# Reading a nanobody interface with holo-[acyl-carrier-protein] synthase

The starting design was a 112-residue nanobody seated against a largely helical face of its target, a gammaproteobacterial holo-[acyl-carrier-protein] synthase.

Target: MIHGIGTDIVDIRRIQSAVDQFGDRFPARILGQNELTQYGLLSNSGKARFLAKRFSLKEAAAKALGTGFRNGVILKNFNLSHDELGKPLLRLSGKAREIAQANGVNESHVSLSDEKNYTVAYVIMTT

Starting binder: EVQLVESGGGLVQAGGSLRLSCVASGIAVELSILAWYRQPPGNERDWVATIFDDITYYADSVKGRFTVSRDNAKNTLYLQMNSLEPEDTATYYCWDQLYDIWGQGTLVTVSS

The two are predicted to dock like this:
Amino acid sequence: MIHGIGTDIVDIRRIQSAVDQFGDRFPARILGQNELTQYGLLSNSGKARFLAKRFSLKEAAAKALGTGFRNGVILKNFNLSHDELGKPLLRLSGKAREIAQANGVNESHVSLSDEKNYTVAYVIMTT
Amino acid sequence: EVQLVESGGGLVQAGGSLRLSCVASGIAVELSILAWYRQPPGNERDWVATIFDDITYYADSVKGRFTVSRDNAKNTLYLQMNSLEPEDTATYYCWDQLYDIWGQGTLVTVSS
């Protein structure tokens, strides 16, 4: 049973502009600690693309959950990892996990795609 | 959908004060890069102020007179305008930098 679907598209150039303008404060608002470690190892162009993918994914995930970033749900509650074959996996923590559990959500399915200037994320949450 | 809706504009005498509001939906203002712009009659939109996290920036023409702030619980961006001058007459817009979304605007008229 589908609990919810979310999608989000973001212009990587606007993410790059935010990084240039606000420095490390910008990724620190979006990324959790493990993601910040990965981010720190990337080139400047790689940083903007990484951040855009994570931002769009977390926005899409909050939409799929049905809350957006309300009721204590924050960007850091959504964490992307990959399995051994590179398949993206979404893990929820904190308030987002509590809400997902309360609604019987037991799986999240994610896909990301990007072009030169845009990234799109798509999230389906199932019960 | 992301939407921004401005309010609080009106007619005010020079030297007066006014507070504008921008109510957001579809985004969390505390996570957003938000700005105020203004468009004087017959002119282009001019940047007024930007807020991100606890960082604020102001155009030189409004420094010391205008203060941008937000209320995360109401998901609302504010612009406190003090010591208003006739040159502040404009339609004021809020803008989300990451999604490139504008509100409809609210008119401020400052009479001498």

With each chain numbered sequentially, binder I33, F52 and L98 lay across target phenylalanines F22, F26 and F55, while binder L31 reached target F69 and L75. Binder aspartates paired with target R14, R25 and R29. Nothing was measured; all structures and outcomes here are computed predictions.

## 1. F52G, D54E and I55F

In CDR2, F52 had rested against target F22, R25, F26 and R29, while D54 and I55 both engaged R25. The predicted interaction suffered with these replacements, and the starting design remained the current lead. No reliable pose emerged. Losing the ring was a plausible cause, though inseparable from the other changes.

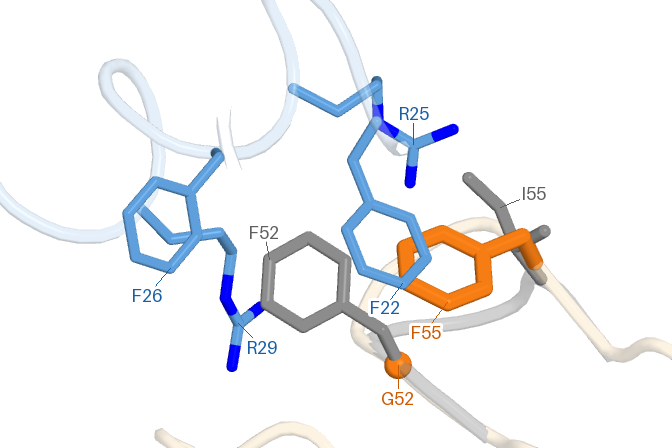
F52G and I55F overlaid on the earlier pose, old side chains gray and new orange, with target F22, R25, F26 and R29 blue. In every panel, a dashed line is a polar contact in that particular model; the description keeps to bonds found in a majority of the models.

## 2. L31Q, I33S and L98G

L31 had touched target F69 and L75; I33, target A18, F22 and F26; and L98, target F26 and F55. This design was predicted to bind far worse and could not be placed confidently. It probably surrendered too much hydrophobic surface.

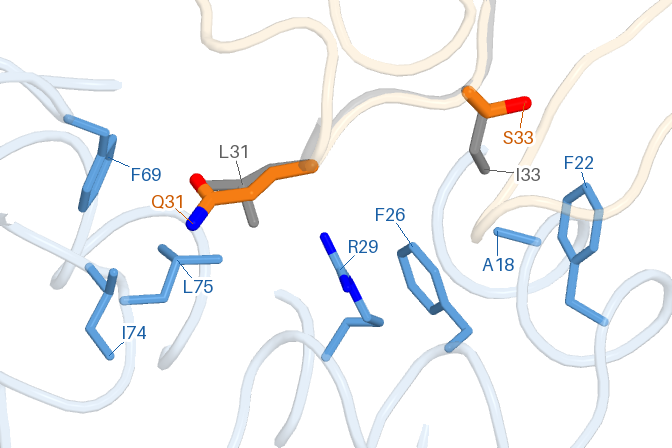
L31Q and I33S on the earlier pose, near target F22, F26, F69 and L75.

## 3. D53G and Y99S

D53 had formed salt bridges with target R25 and R29, and Y99 had lain against target F55 while hydrogen-bonding to D8. The computed verdict was a severely impaired binder. Its placement was uncertain, and either lost interaction could have been responsible.

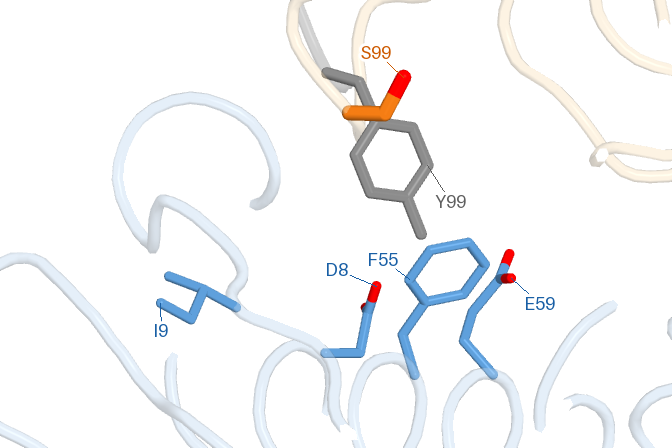
Y99S beside target D8, I9, F55 and E59.

## 4. E30Q and I33E

E30 had made a backbone hydrogen bond with target R29, and I33 had nestled against target A18, F22 and F26. Against the current lead, the modelled outcome was a heavy loss, with no dependable pose. I suspect the cost of burying a carboxylate among phenylalanines, although E30Q may have contributed.

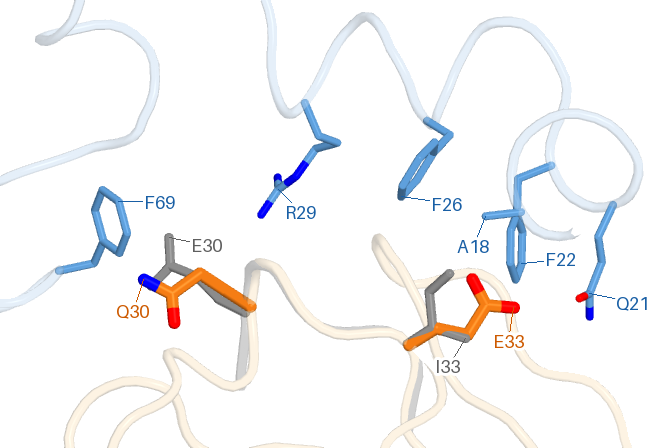
I33E and E30Q on the earlier pose, near target A18, F22, F26 and R29.

## 5. L98G

This CDR3 leucine had contacted target F26 and F55. Predicted affinity worsened sharply, leaving the pose unresolved. Glycine removes packing surface and loosens the backbone, and either could have mattered. This replacement alone might have sufficed to sink design 2.

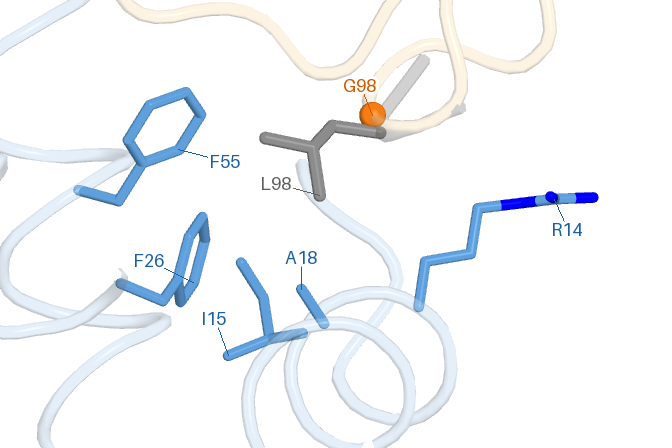
L98G on the earlier pose, near target I15, F26 and F55.

## 6. T50S

T50, in CDR2, had only grazed target Q21 and F22. Removing its methyl group was predicted to be detrimental, and no clear pose resulted. Such marginal contacts do not explain the loss.

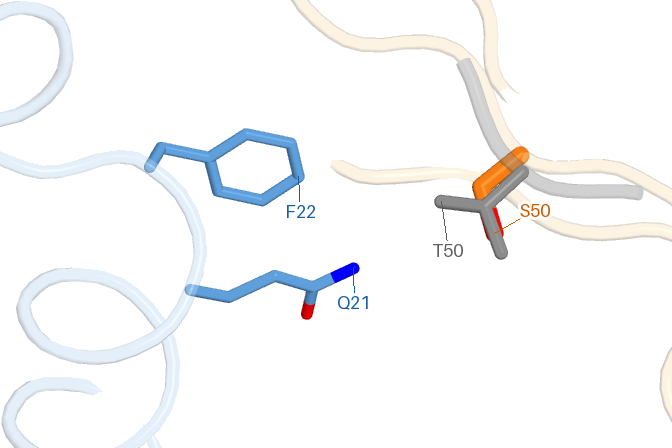
T50S beside target Q21 and F22.

## 7. D54Y

D54 had formed a salt bridge with target R25. The modelled interaction suffered with tyrosine there, and the binder's position became uncertain. Lost charge pairing may have contributed, though design 1 kept this charge and also declined, amid other replacements.

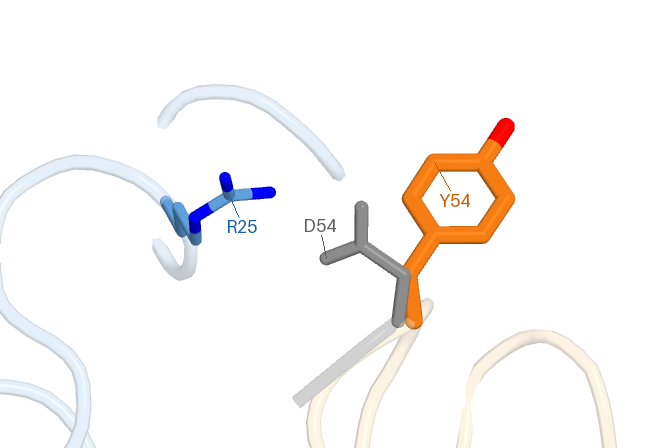
D54Y beside target R25.

## 8. L31F

L31, in CDR1, had leaned on target F69 and L75. The L31F variant was predicted to bind better and became the current lead. The ring kept both contacts and added target R29 and I74, apparently filling this mostly hydrophobic patch more completely.

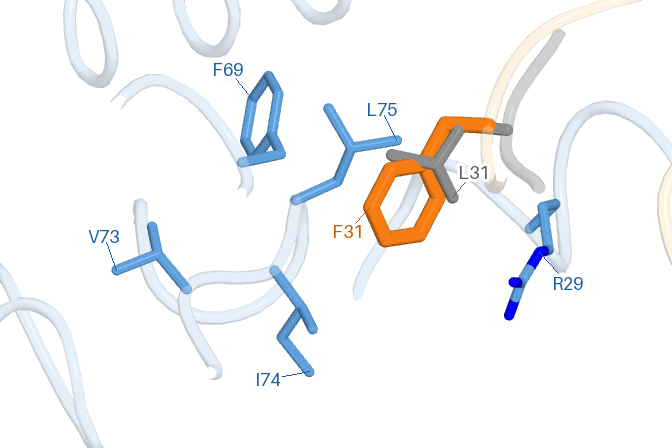
L31F among target R29, F69, V73, I74 and L75.

## 9. F31D and D100Q

F31 had covered target R29, F69, I74 and L75, while D100 in CDR3 had paired with target R14. The prediction was a badly impaired binder, without a trustworthy pose. Charging a hydrophobic contact and neutralizing a salt bridge could each have been costly.

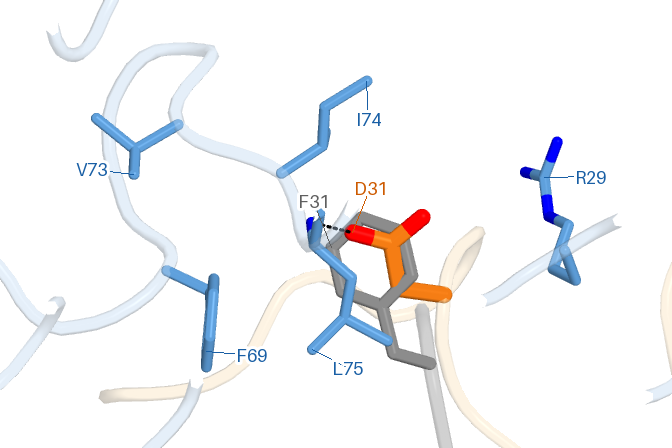
F31D among target R29, F69, V73, I74 and L75.

## 10. F52L, I55V and D100V

In the current lead, F52 met target F22, F26 and R29, I55 touched target R25, and D100 paired with target R14. The computed outcome was a large loss. With no firm pose, I could not distinguish reduced CDR2 packing from the missing charge as the cause.

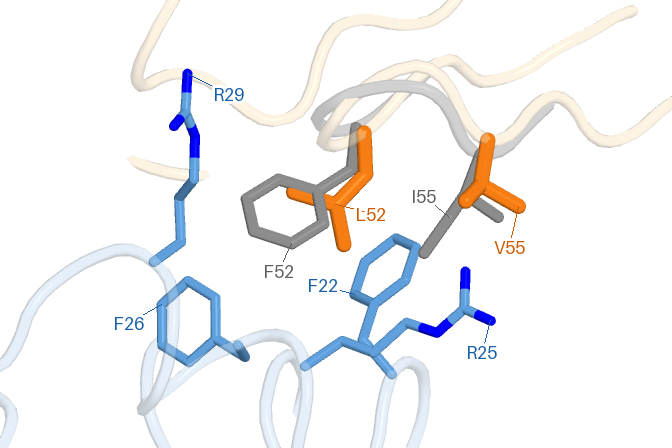
F52L and I55V on the earlier pose, near target F22, R25, F26 and R29.

## 11. G26W and A28S

In CDR1, G26 had made no consistent contact, and A28 had just brushed target F69. Predicted affinity was roughly maintained, and neither replacement was kept. The tryptophan reached target K63 and the serine met F69, suggesting that these peripheral contacts added little.

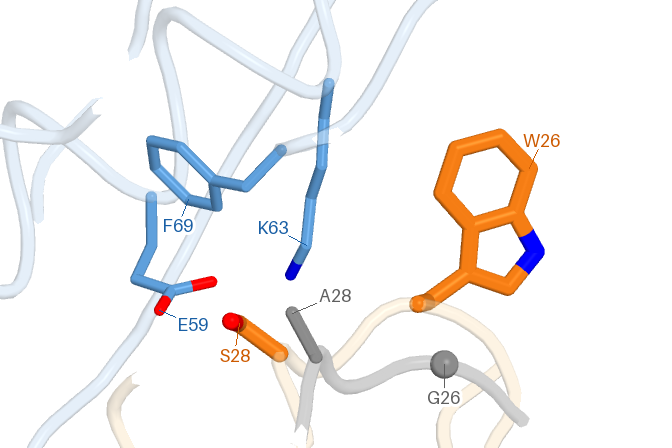
G26W and A28S beside target E59, K63 and F69.

## 12. F52Y

This replacement added a hydroxyl to the ring lying against target F22, F26 and R29. The modelled effect was detrimental. The binder adopted a different pose, with Y52 against target E59, G68 and F69. Perhaps the hydroxyl fitted the original site poorly with these CDR2 neighbours.

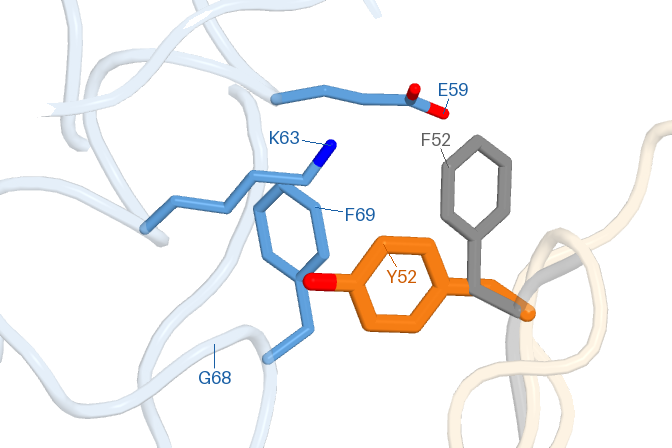
F52Y near target E59, K63, G68 and F69, with the old binder overlaid on the new pose.

## 13. F52Y, I55E and Y57T

The same tyrosine came with replacements at I55, which had touched target R25, and Y57, which had touched target F22. The predicted interaction benefited, and all three entered the current lead.

Y52 lay against target F22, R25 and F26, E55 formed a salt bridge with R25, and T57 made no lasting contact. Elsewhere, binder A28 settled against target F69, while binder E30 lost a salt bridge to target R29. Since F52Y alone had hurt, the new charge or the smaller residue 57 may have helped accommodate it.

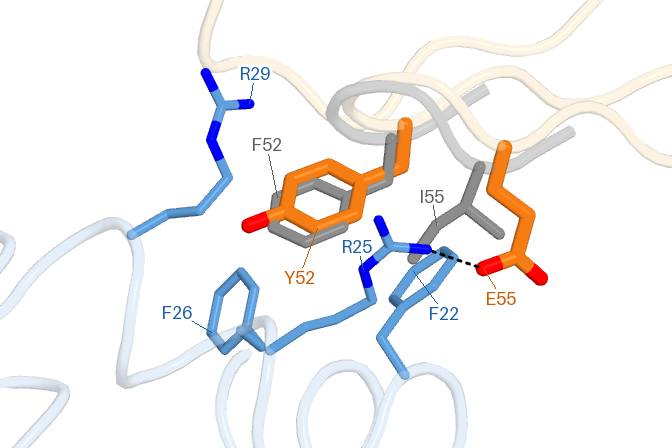
F52Y and I55E beside target F22, R25, F26 and R29.

## 14. E55T and L98I

E55 had paired with target R25, and L98 by now contacted target R14, I15, F26 and F55. This design was expected to bind better and became the current lead. T55 hydrogen-bonded to target R25, while I98 retained target I15 and F55. The reduced contacts do not explain the gain, and neither replacement was tried alone.

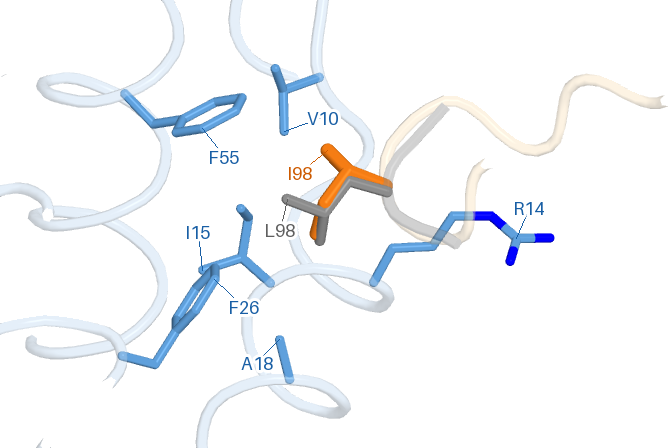
L98I among target R14, I15, F26 and F55.

## 15. I98T and Y99D

I98 had rested on target I15 and F55, and Y99 on target D8 and F55. The computed verdict was an impaired binder. In a different pose, both new residues met target R29, D99 through a salt bridge. Lost hydrophobic packing or repulsion from target D8 may have dislodged CDR3.

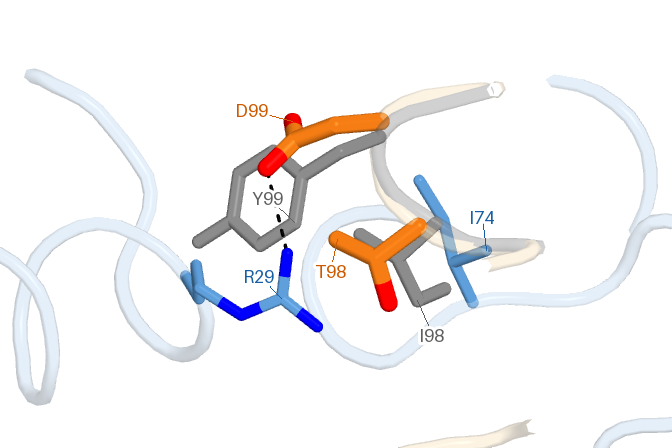
Y99D and I98T near target R29 and I74, with the old binder overlaid on the new pose.

## 16. F31D, D54W and T55E

F31 had occupied the patch around target F69, D54 now only skimmed target R25, and T55 hydrogen-bonded to that arginine. The predicted outcome was a steep loss against the current lead. The pose shifted, with D31 and E55 forming salt bridges to target R29 and R25, respectively, and W54 finding no stable partner. The ion pairs probably could not repay the lost aromatic packing, although F31D was never isolated.

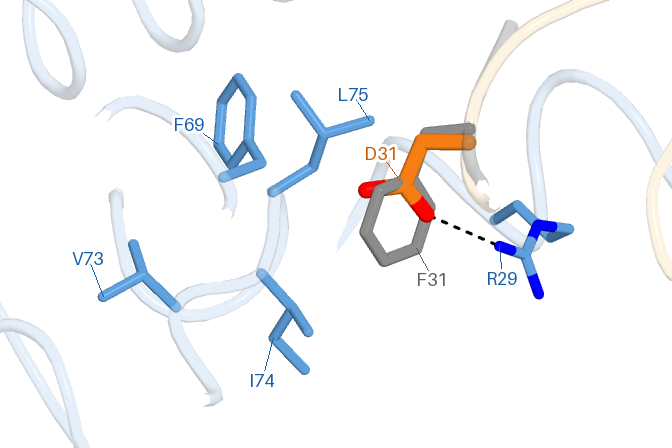
F31D beside target R29, F69, V73, I74 and L75.

## What this target wants

Design 14 was the best overall, carrying L31F, F52Y, I55T, Y57T and L98I. It was predicted to bind far better than the start, with moderate confidence in its interface.

Final binder: EVQLVESGGGLVQAGGSLRLSCVASGIAVEFSILAWYRQPPGNERDWVATIYDDTTTYADSVKGRFTVSRDNAKNTLYLQMNSLEPEDTATYYCWDQIYDIWGQGTLVTVSS

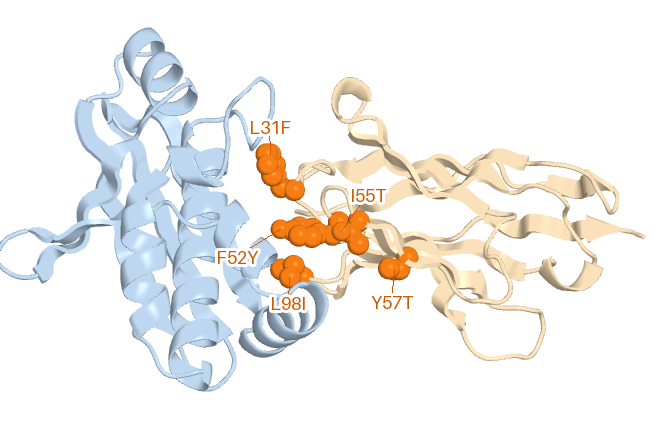
The final complex, target pale blue and binder pale orange, with side chains changed from the start as orange spheres.

The predictions favored hydrophobic contacts bordered by polar partners. On the binder, that meant phenylalanine at 31 for target F69, I74 and L75; isoleucine at 33 and an aromatic ring at 52 for target F22 and F26; and a branched aliphatic residue at 98 for target I15 and F55. Tyrosine at 52 was favored only alongside changes at 55 and 57.

Around these, the preferred design kept Y99 against target D8 and F55, D53 against target R25 and R29, D100 against target R14, and a hydrogen-bonding partner for R25 at binder position 55. The predictions argued against glycine at 98, serine at 50 and tyrosine at 54, and against combinations that put small polar or charged side chains at 31, 33, 98 or 99, even when new salt bridges formed.